Scientist: The target is a C-type lectin domain-containing protein from Polyneoptera, and the binder is a minibinder.

Target sequence: MIASITAPPRRAGLGYLLFPGVGYYKLHAEAKKWDDARRACTEEGSHLAIVNSEEESKALQKLLESESKTSFALIGFHDLFTEGSFVTIFGQPLKESGFYRWSSAKEPNNLGQEPGEDCGSIHKNGGLNDFNCNAPLPFICELPQ

Starting binder: MIKQIKWIIKKFKQLIIAYKEFKKYKKLIKKLGLKSKKAKKTYKKLYNRFKGAKFRFKVAIFELLLVIKFKDLYNWKNKNRQ

In silico complex, binder last:
Amino acid sequence: MIASITAPPRRAGLGYLLFPGVGYYKLHAEAKKWDDARRACTEEGSHLAIVNSEEESKALQKLLESESKTSFALIGFHDLFTEGSFVTIFGQPLKESGFYRWSSAKEPNNLGQEPGEDCGSIHKNGGLNDFNCNAPLPFICELPQ
Amino acid sequence: MIKQIKWIIKKFKQLIIAYKEFKKYKKLIKKLGLKSKKAKKTYKKLYNRFKGAKFRFKVAIFELLLVIKFKDLYNWKNKNRQ
Repeated sequence: MIASITAPPRRAGLGYLLFPGVGYYKLHAEAKKWDDARRACTEEGSHLAIVNSEEESKALQKLLESESKTSFALIGFHDLFTEGSFVTIFGQPLKESGFYRWSSAKEPNNLGQEPGEDCGSIHKNGGLNDFNCNAPLPFICELPQ
Repeated sequence: MIKQIKWIIKKFKQLIIAYKEFKKYKKLIKKLGLKSKKAKKTYKKLYNRFKGAKFRFKVAIFELLLVIKFKDLYNWKNKNRQ
């Protein structure tokens, strides 16, 4: 159960940074598989970040730059339901989310070993990347607005 | 929400198929004492398909719960305009 908006300590305190006009985000440097990262965000009353704009990408990029060892962080998109068709964790097609720039010309790099097992991340250059969902990575949680 | 429910139903059906296929093969290789490299490779392939189907079904469930949890607090359309 998510805490109500009137319970601000979770939003204000425990490592969530405000990017004005964009949102509240927390980088978890401890690596987790995508589903475990998703659970960790939910347990904090948040969700894996969803990048909806270039401004949001820049905010997450700055967040990643604050941690020198981190080049990628898991975020809330995947192609688990239909191979090659990425959706956000809220079911929106990724191409319709407001931000669709991949970290390199080779991305998406066409799957992990099993069909529909690619989970989303953001690269420190601000672009999207995909990984096998079982690859542990740092992850970014976003508080609901 | 209707989309999430459709995904759940689809992934559940796929999970049942993968489970039955894996269990049938597991029984067969045990009954016949098959230990060949080909039999082990097929076992691993079917097991991985079952585990992947289970994972995808689990995620479909969690995404429905996520949509319900944040329905009143999350303005998805306003975020898409930024």

Both the complexes and the binding outcomes here come from computation, by scoring modelled interfaces, and not from measurement.

Scientist: The first variant makes four changes to the start: p.Val59His and p.Glu63Pro on helix 2, p.Leu73Phe and p.Tyr74Leu on helix 3. How does it fare?

Colleague: It is predicted to bind far worse, so the start remains the best design so far. There, Val59 lies against the target's Trp34, Leu80 and Phe81; Glu63 hydrogen-bonds to His78 and also touches Phe81 and Ile89; Tyr74 meets His47 and Phe90; Leu73 only grazes Pro144 and Gln145. The model finds no reliable placement for the variant, so its new contacts can't be read. Histidine's polarity among those hydrophobic residues may contribute, but four changes share the loss.

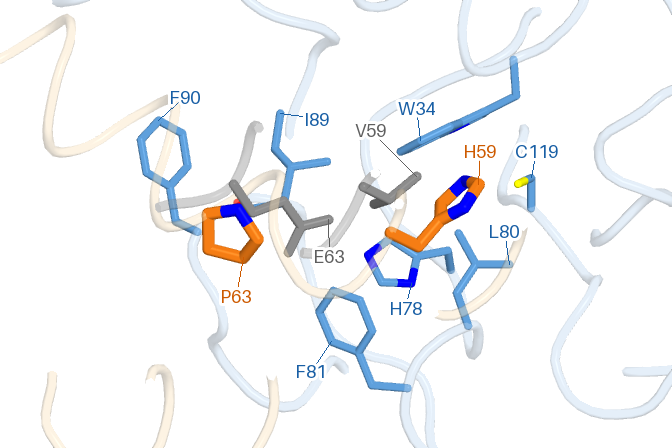
p.Val59His and p.Glu63Pro laid onto the earlier design's pose, near target residues Trp34, His78, Leu80, Phe81, Ile89 and Phe90, with old side chains gray, new ones orange and the target's blue. The close-ups each come from a single predicted structure, whose polar contacts are dashed; the description keeps to bonds found in a majority of the models.

Scientist: Next, p.Lys11Leu on helix 1 with p.Val59Gly on helix 2?

Colleague: This variant underperforms in silico by a wide margin and is dropped. Lys11 hydrogen-bonds to the backbone of the target's Phe81 and rests against that residue; Val59 covers Trp34, Leu80 and Phe81. Again the variant has no dependable placement. Glycine has no side chain to fill Val59's place, a likely factor, though Leu11 can't be cleared or blamed.

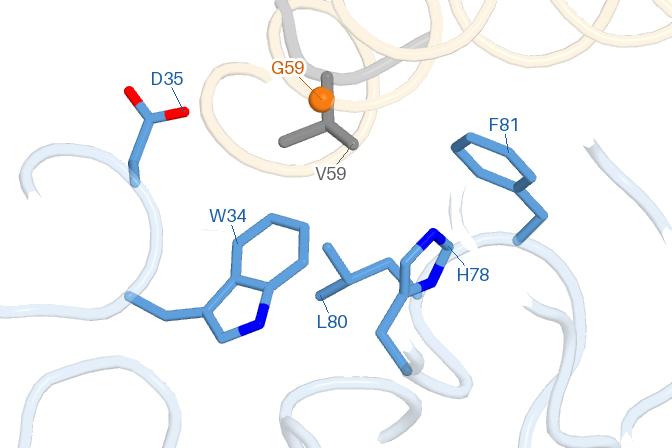
p.Val59Gly laid onto the earlier design's pose, with target residues Trp34, Asp35, His78, Leu80 and Phe81.

Scientist: What about p.Trp7His alone, on helix 1?

Colleague: The modelled interface deteriorates, plainly but not drastically, and Trp7 stays. Trp7 touches the target's Phe81, Val87 and Gly91, whereas His7 keeps only Phe81. The smaller ring probably covers less, but the whole binder also shifts, and Arg81 now meets Asn52, so the cause is not clear-cut.

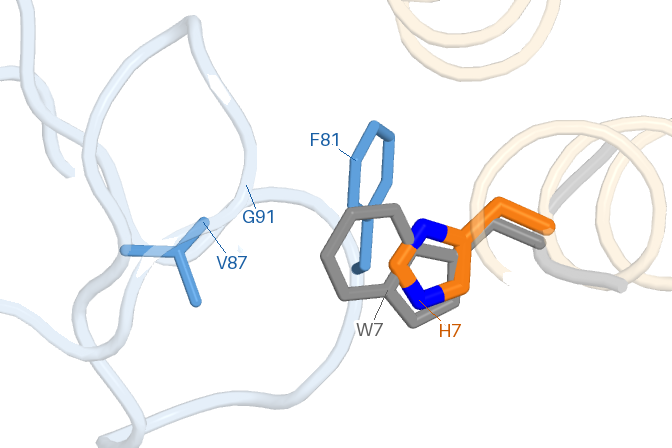
p.Trp7His, with target residues Phe81, Val87 and Gly91.

Scientist: And p.Asn80Lys, in the loop near the end of the chain?

Colleague: It comes out level in the prediction, and the best design so far keeps Asn80. Asn80 hydrogen-bonds to the target's Asn52, while Lys80 holds no lasting contact. That single polar link seems to count for little.

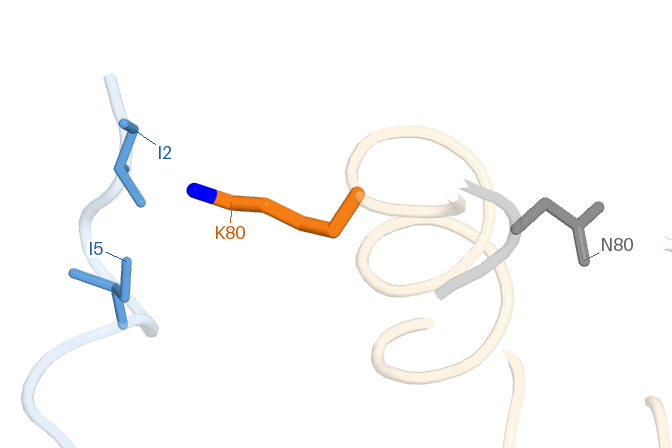
p.Asn80Lys, with the old binder laid onto the new pose and target residues Ile2 and Ile5 drawn.

Scientist: Then four together: p.Gln4Val on helix 1, and p.Phe55Met, p.Arg56Asn and p.Glu63Met on helix 2?

Colleague: The variant is predicted to destabilize the complex severely, and none of the four is kept. Gln4 hydrogen-bonds to the backbone of the target's Phe90. Phe55 sits against Asp35, Leu80 and Cys133. Arg56 touches Leu80, hydrogen-bonds to the backbone of Pro115 and forms a salt bridge with Glu117. Glu63 engages His78, Phe81 and Ile89. With the variant's placement uncertain, the replacements can't be judged one by one. Uncharged Asn56 cannot restore the salt bridge, which may be part of the cost.

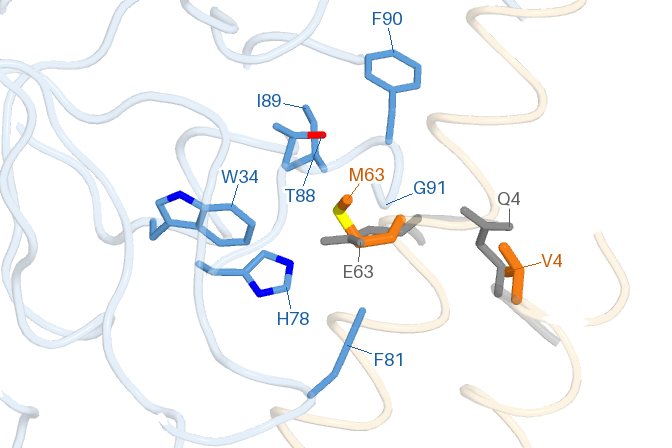
p.Glu63Met and p.Gln4Val laid onto the earlier design's pose, near target residues Trp34, His78, Phe81, Ile89, Phe90 and Gly91.

Scientist: How about p.Lys10His on helix 1?

Colleague: No real difference is predicted, and Lys10 is retained. In this design Lys10 makes only marginal contact with the target's Phe81 and Thr82, and His10 makes none that lasts. There is little to lose here.

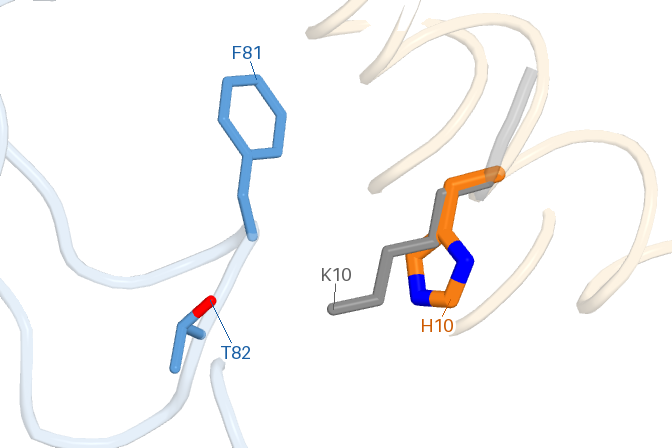
p.Lys10His, with target residues Phe81 and Thr82.

Scientist: p.Val59Lys on helix 2 with p.Phe70Leu, in the loop after it?

Colleague: It falls far behind in the prediction, so both original residues stay. Val59 still faces the target's Trp34, Leu80 and Phe81, and Phe70 lies against Ser46, His47, Phe90 and Pro144. No trustworthy placement emerges for the variant. Lysine brings a charge to a largely hydrophobic spot, which plausibly hurts, but the loss of Phe70's aromatic ring could matter too.

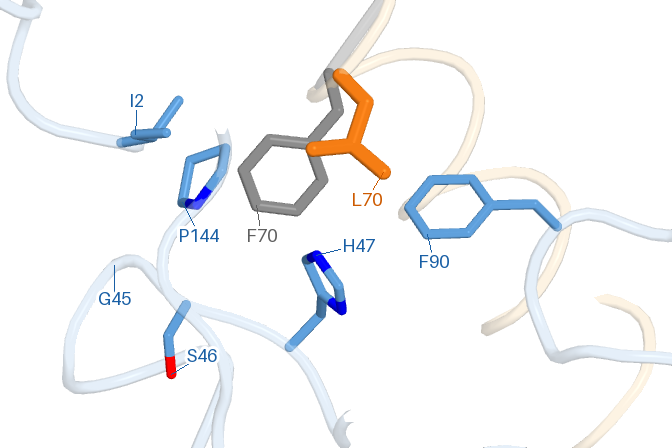
p.Phe70Leu laid onto the earlier design's pose, with target residues Gly45, Ser46, His47, Phe90 and Pro144.

Scientist: And p.Lys11Met by itself, on helix 1?

Colleague: This one is predicted to bind better, and it becomes the best design so far. Lys11's hydrogen bond to the backbone of the target's Phe81 goes, but Met11 still rests against Phe81. Next door, Lys10 now hydrogen-bonds to the Phe81 backbone and to Thr82. An uncharged, nonpolar side chain probably suits Phe81 better.

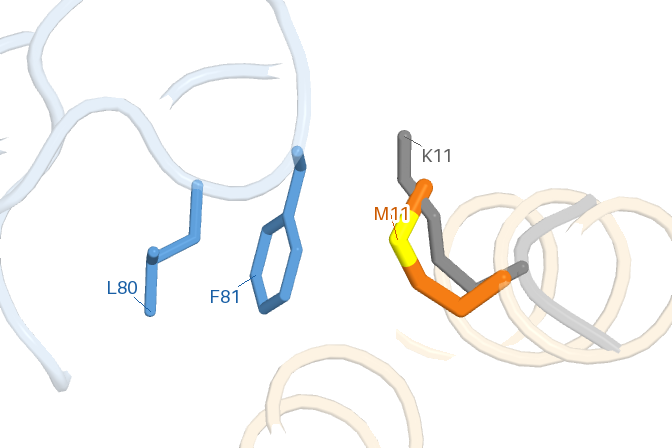
p.Lys11Met, with target residues Leu80 and Phe81.

Scientist: With Met11 in place, what do p.Ala60Trp on helix 2 and p.Phe70Val in the loop do?

Colleague: The modelled interface deteriorates badly, and neither change is carried forward. Ala60 sits against the target's Phe81, and Phe70 now touches Phe90 and Pro144. The variant's own contacts can't be read with any confidence. Tryptophan is much bulkier than alanine and may not fit, but smaller, non-aromatic Val70 is an equally open suspect.

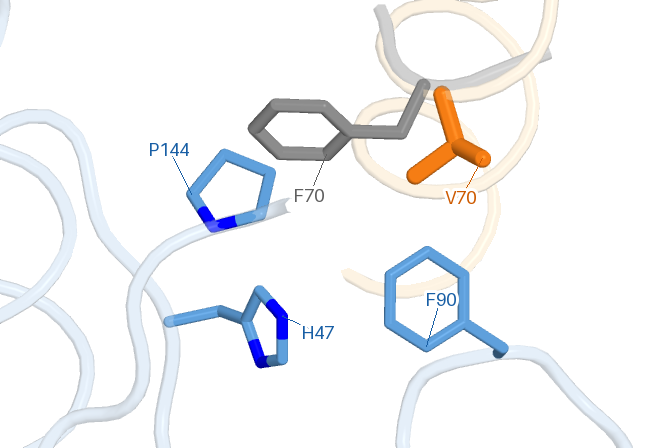
p.Phe70Val laid onto the earlier design's pose, with target residues His47, Phe90 and Pro144.

Scientist: Is p.Trp7His any different in this Met11 background?

Colleague: It is: the variant is now predicted to bind about as well as the best design so far, which nevertheless keeps Trp7. As before, contact shrinks from Phe81, Val87 and Gly91 on the target to Phe81 alone, and Lys3 loses its hydrogen bond to the backbone of Gly91. The contacts don't explain why the cost disappears.

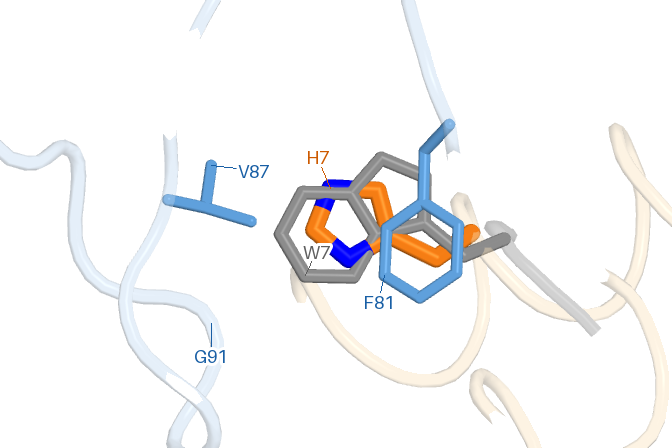
p.Trp7His in the Met11 background, with target residues Phe81, Val87 and Gly91.

Scientist: p.Phe55Tyr and p.Val59Ala, both on helix 2?

Colleague: Together they are predicted to weaken binding greatly, and they are left out. Phe55 meets the target's Asp35, Leu80 and Cys133; Val59 meets Trp34, Leu80 and Phe81. The model doesn't place the variant reliably. Ala59 is nonpolar but smaller, so lost coverage may play a part; Tyr55's added polarity may as well.

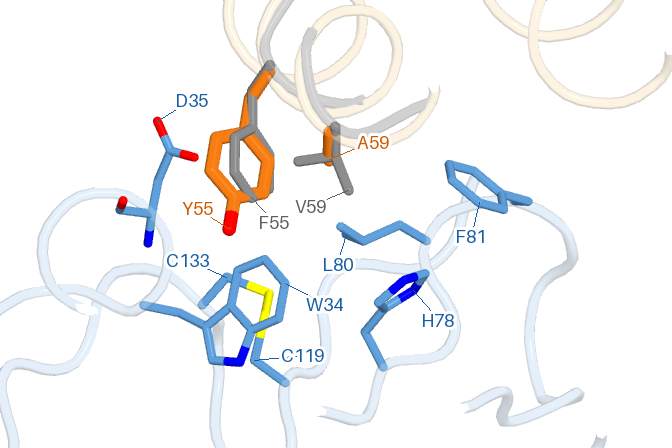
p.Val59Ala and p.Phe55Tyr laid onto the earlier design's pose, near target residues Trp34, Asp35, Leu80, Phe81 and Cys133.

Scientist: Now p.Leu73Ala on helix 3 with p.Arg81Lys in the final loop?

Colleague: The pair roughly ties in silico, so Leu73 and Arg81 stay for now. Leu73 touches the target's Pro144; Ala73 touches both Pro144 and Phe90. Position 81 swaps Asn52 for Gln92. Around them, Leu66 gains His47, Phe70 trades Phe90 for Gly45 and Ser46, and Gln4 loses its hydrogen bond to the Phe90 backbone. Gains and losses may simply offset.

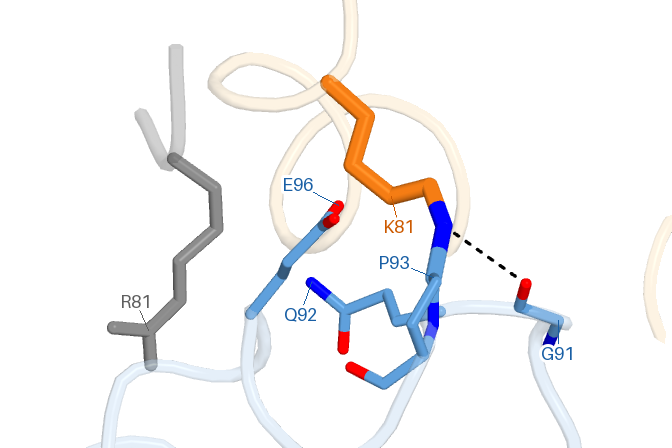
p.Arg81Lys, with the old binder laid onto the new pose and target residues Gly91, Gln92, Pro93 and Glu96.

Scientist: p.Lys10Glu on helix 1 with p.Ala60Met on helix 2?

Colleague: It comes out far behind in the prediction and is rejected. Lys10's hydrogen bonds to the target's Thr82 and the Phe81 backbone vanish, and Glu10 finds no lasting partner. Met60 still touches Phe81, as Ala60 does. Lys3 also loses its bond to the Gly91 backbone. Reversing the charge at position 10 is a plausible cause, but Met60's extra bulk isn't ruled out.

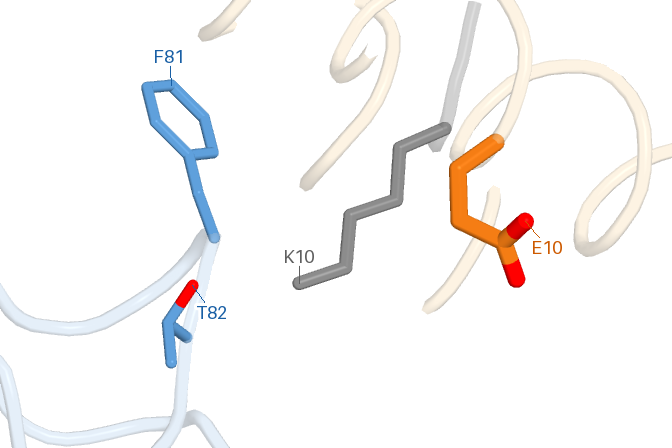
p.Lys10Glu, with target residues Phe81 and Thr82.

Scientist: Four more: p.Lys3Glu on helix 1, p.Phe62Gly and p.Lys69Arg on helix 2, and p.Leu73Ala on helix 3?

Colleague: This variant outperforms in silico, and all four changes join the best design so far. Lys3's hydrogen bond to the target's Gly91 backbone fades to slight contact from Glu3. Phe62 touches Arg38 and Thr42, while Gly62 only skims Arg38. Lys69 has no steady partner, but Arg69 hydrogen-bonds to the Thr42 backbone. Ala73 reaches Phe90 as well as Pro144. Arg56 also gains a hydrogen bond to the Pro115 backbone. Arg69's new bond may help, but the credit can't be divided.

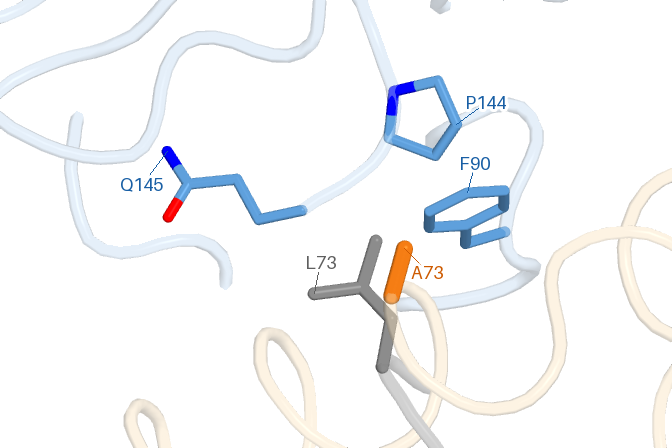
p.Leu73Ala, with target residues Phe90, Pro144 and Gln145.

Scientist: On top of those, p.Trp7His on helix 1 and p.Trp76Tyr on helix 3?

Colleague: The variant is predicted to stabilize the complex further, so both changes are carried forward. At position 7, tryptophan and histidine alike touch just the target's Phe81 here. Trp76 has only a fleeting contact with Gln145, whereas Tyr76 lies against it and hydrogen-bonds to it. Asn78 also gains a hydrogen bond to the Phe90 backbone, and the backbone of Lys77 gains one to Asn52. Tyrosine's polar group probably helps, though the two changes aren't separated.

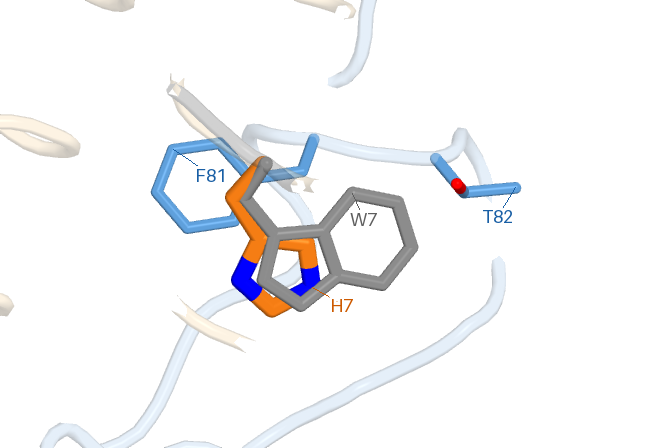
p.Trp7His in this background, with target residues Phe81 and Thr82.

Scientist: What of p.His7Gln on helix 1, p.Arg56Leu on helix 2, and p.Ala73Val and p.Tyr74Leu on helix 3?

Colleague: Binding is predicted to be far worse, and all four are discarded. Gln7 still touches the target's Phe81, and Leu74 still touches Phe90. Leu56 keeps Leu80 but loses Pro115; Val73 keeps Pro144 but loses Phe90. Elsewhere, Lys10's bond to the Phe81 backbone, Val59's contact with Trp34 and Tyr76's bond to Gln145 all go. These scattered losses fit the result without singling out a culprit.

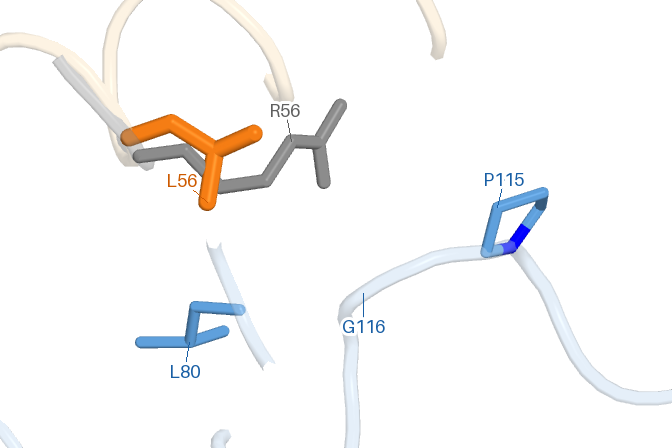
p.Arg56Leu, with target residues Leu80, Pro115 and Gly116.

Scientist: And p.Glu3Ile alone, on helix 1?

Colleague: The prediction hardly moves, so Glu3 stays. Glu3 has slight contact with the target's Gly91, and Ile3 settles against it more fully. The added contact seems to bring little.

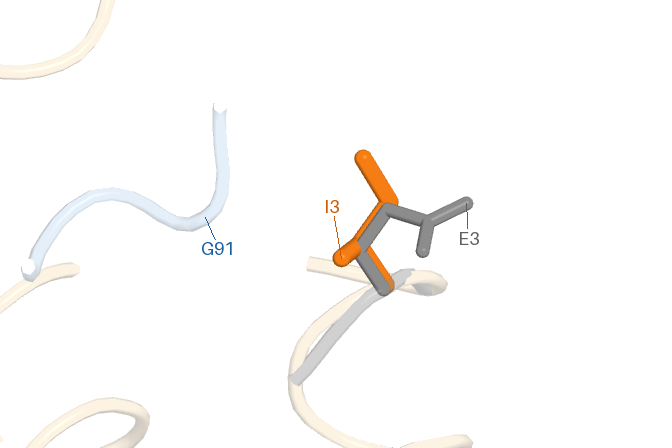
p.Glu3Ile, with target residue Gly91.

Scientist: p.Asn78Thr, on helix 3?

Colleague: Again the two are evenly matched in silico, and Asn78 remains. Thr78 loses the side chain's hydrogen bond to the backbone of the target's Phe90. It keeps the contact with Gln92 and the hydrogen bond from its own backbone to that residue, which may be why little changes.

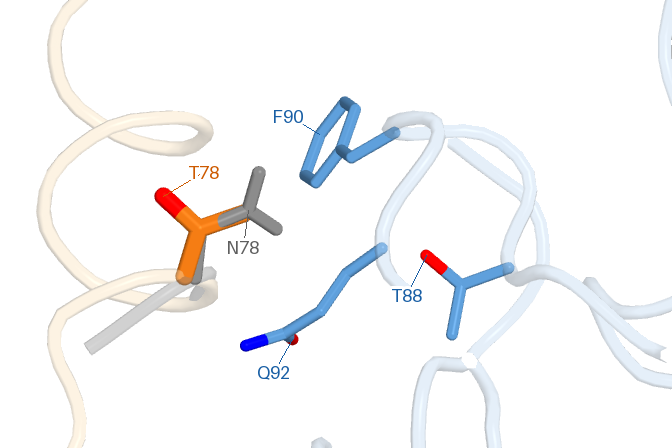
p.Asn78Thr, with target residues Thr88, Phe90 and Gln92.

Scientist: Where does that leave the overall best?

Colleague: It is the variant that added His7 and Tyr76. Relative to the start it carries p.Lys3Glu, p.Trp7His, p.Lys11Met, p.Phe62Gly, p.Lys69Arg, p.Leu73Ala and p.Trp76Tyr, and it is predicted to bind far better.

Final binder: MIEQIKHIIKMFKQLIIAYKEFKKYKKLIKKLGLKSKKAKKTYKKLYNRFKGAKFRFKVAIGELLLVIRFKDAYNYKNKNRQ

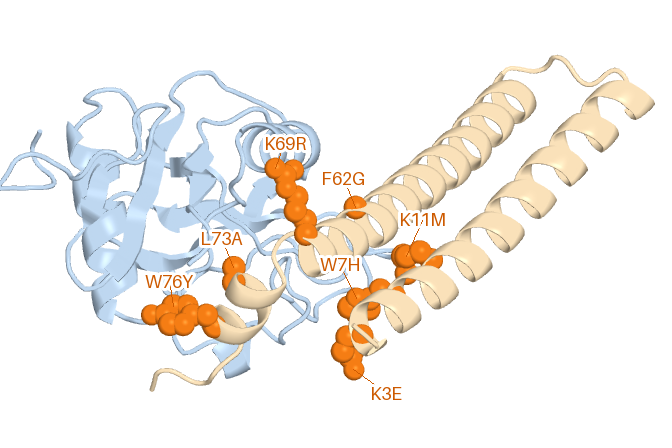
The whole final complex, with the target pale blue, the binder pale orange and the side chains that differ from the start as orange spheres.

Scientist: So what does this target want from a binder?

Colleague: The predictions favor a nonpolar core on helix 2, facing the target's Trp34, Leu80, Phe81, Ile89 and Phe90. Position 59 looks best as valine: histidine, glycine, lysine and alanine all appear in variants that fall far behind, though always with other changes. Phe55 and Phe70 look worth keeping, and so does small Ala60, with the same caution.

On helix 1, Met11 has the clearest support, because it was changed alone. Lys10 beside it is worth keeping once it bonds with Phe81 and Thr82; avoid a negative charge there. Position 7 depends on its surroundings: histidine costs binding in the start but not after Met11 arrives.

At the edges, polar side chains with a definite partner seem useful: Arg69 at the Thr42 backbone, Tyr76 at Gln145, and Glu63 at His78. Lys77 forms salt bridges with Glu56 and Glu142 in the final model, but it is never varied. Ala73 fits against Phe90 and Pro144, while bulkier phenylalanine and valine appear only in losing combinations. Positions 3, 78 and 80 tolerate the single swaps tried, so they are weaker places to seek gains.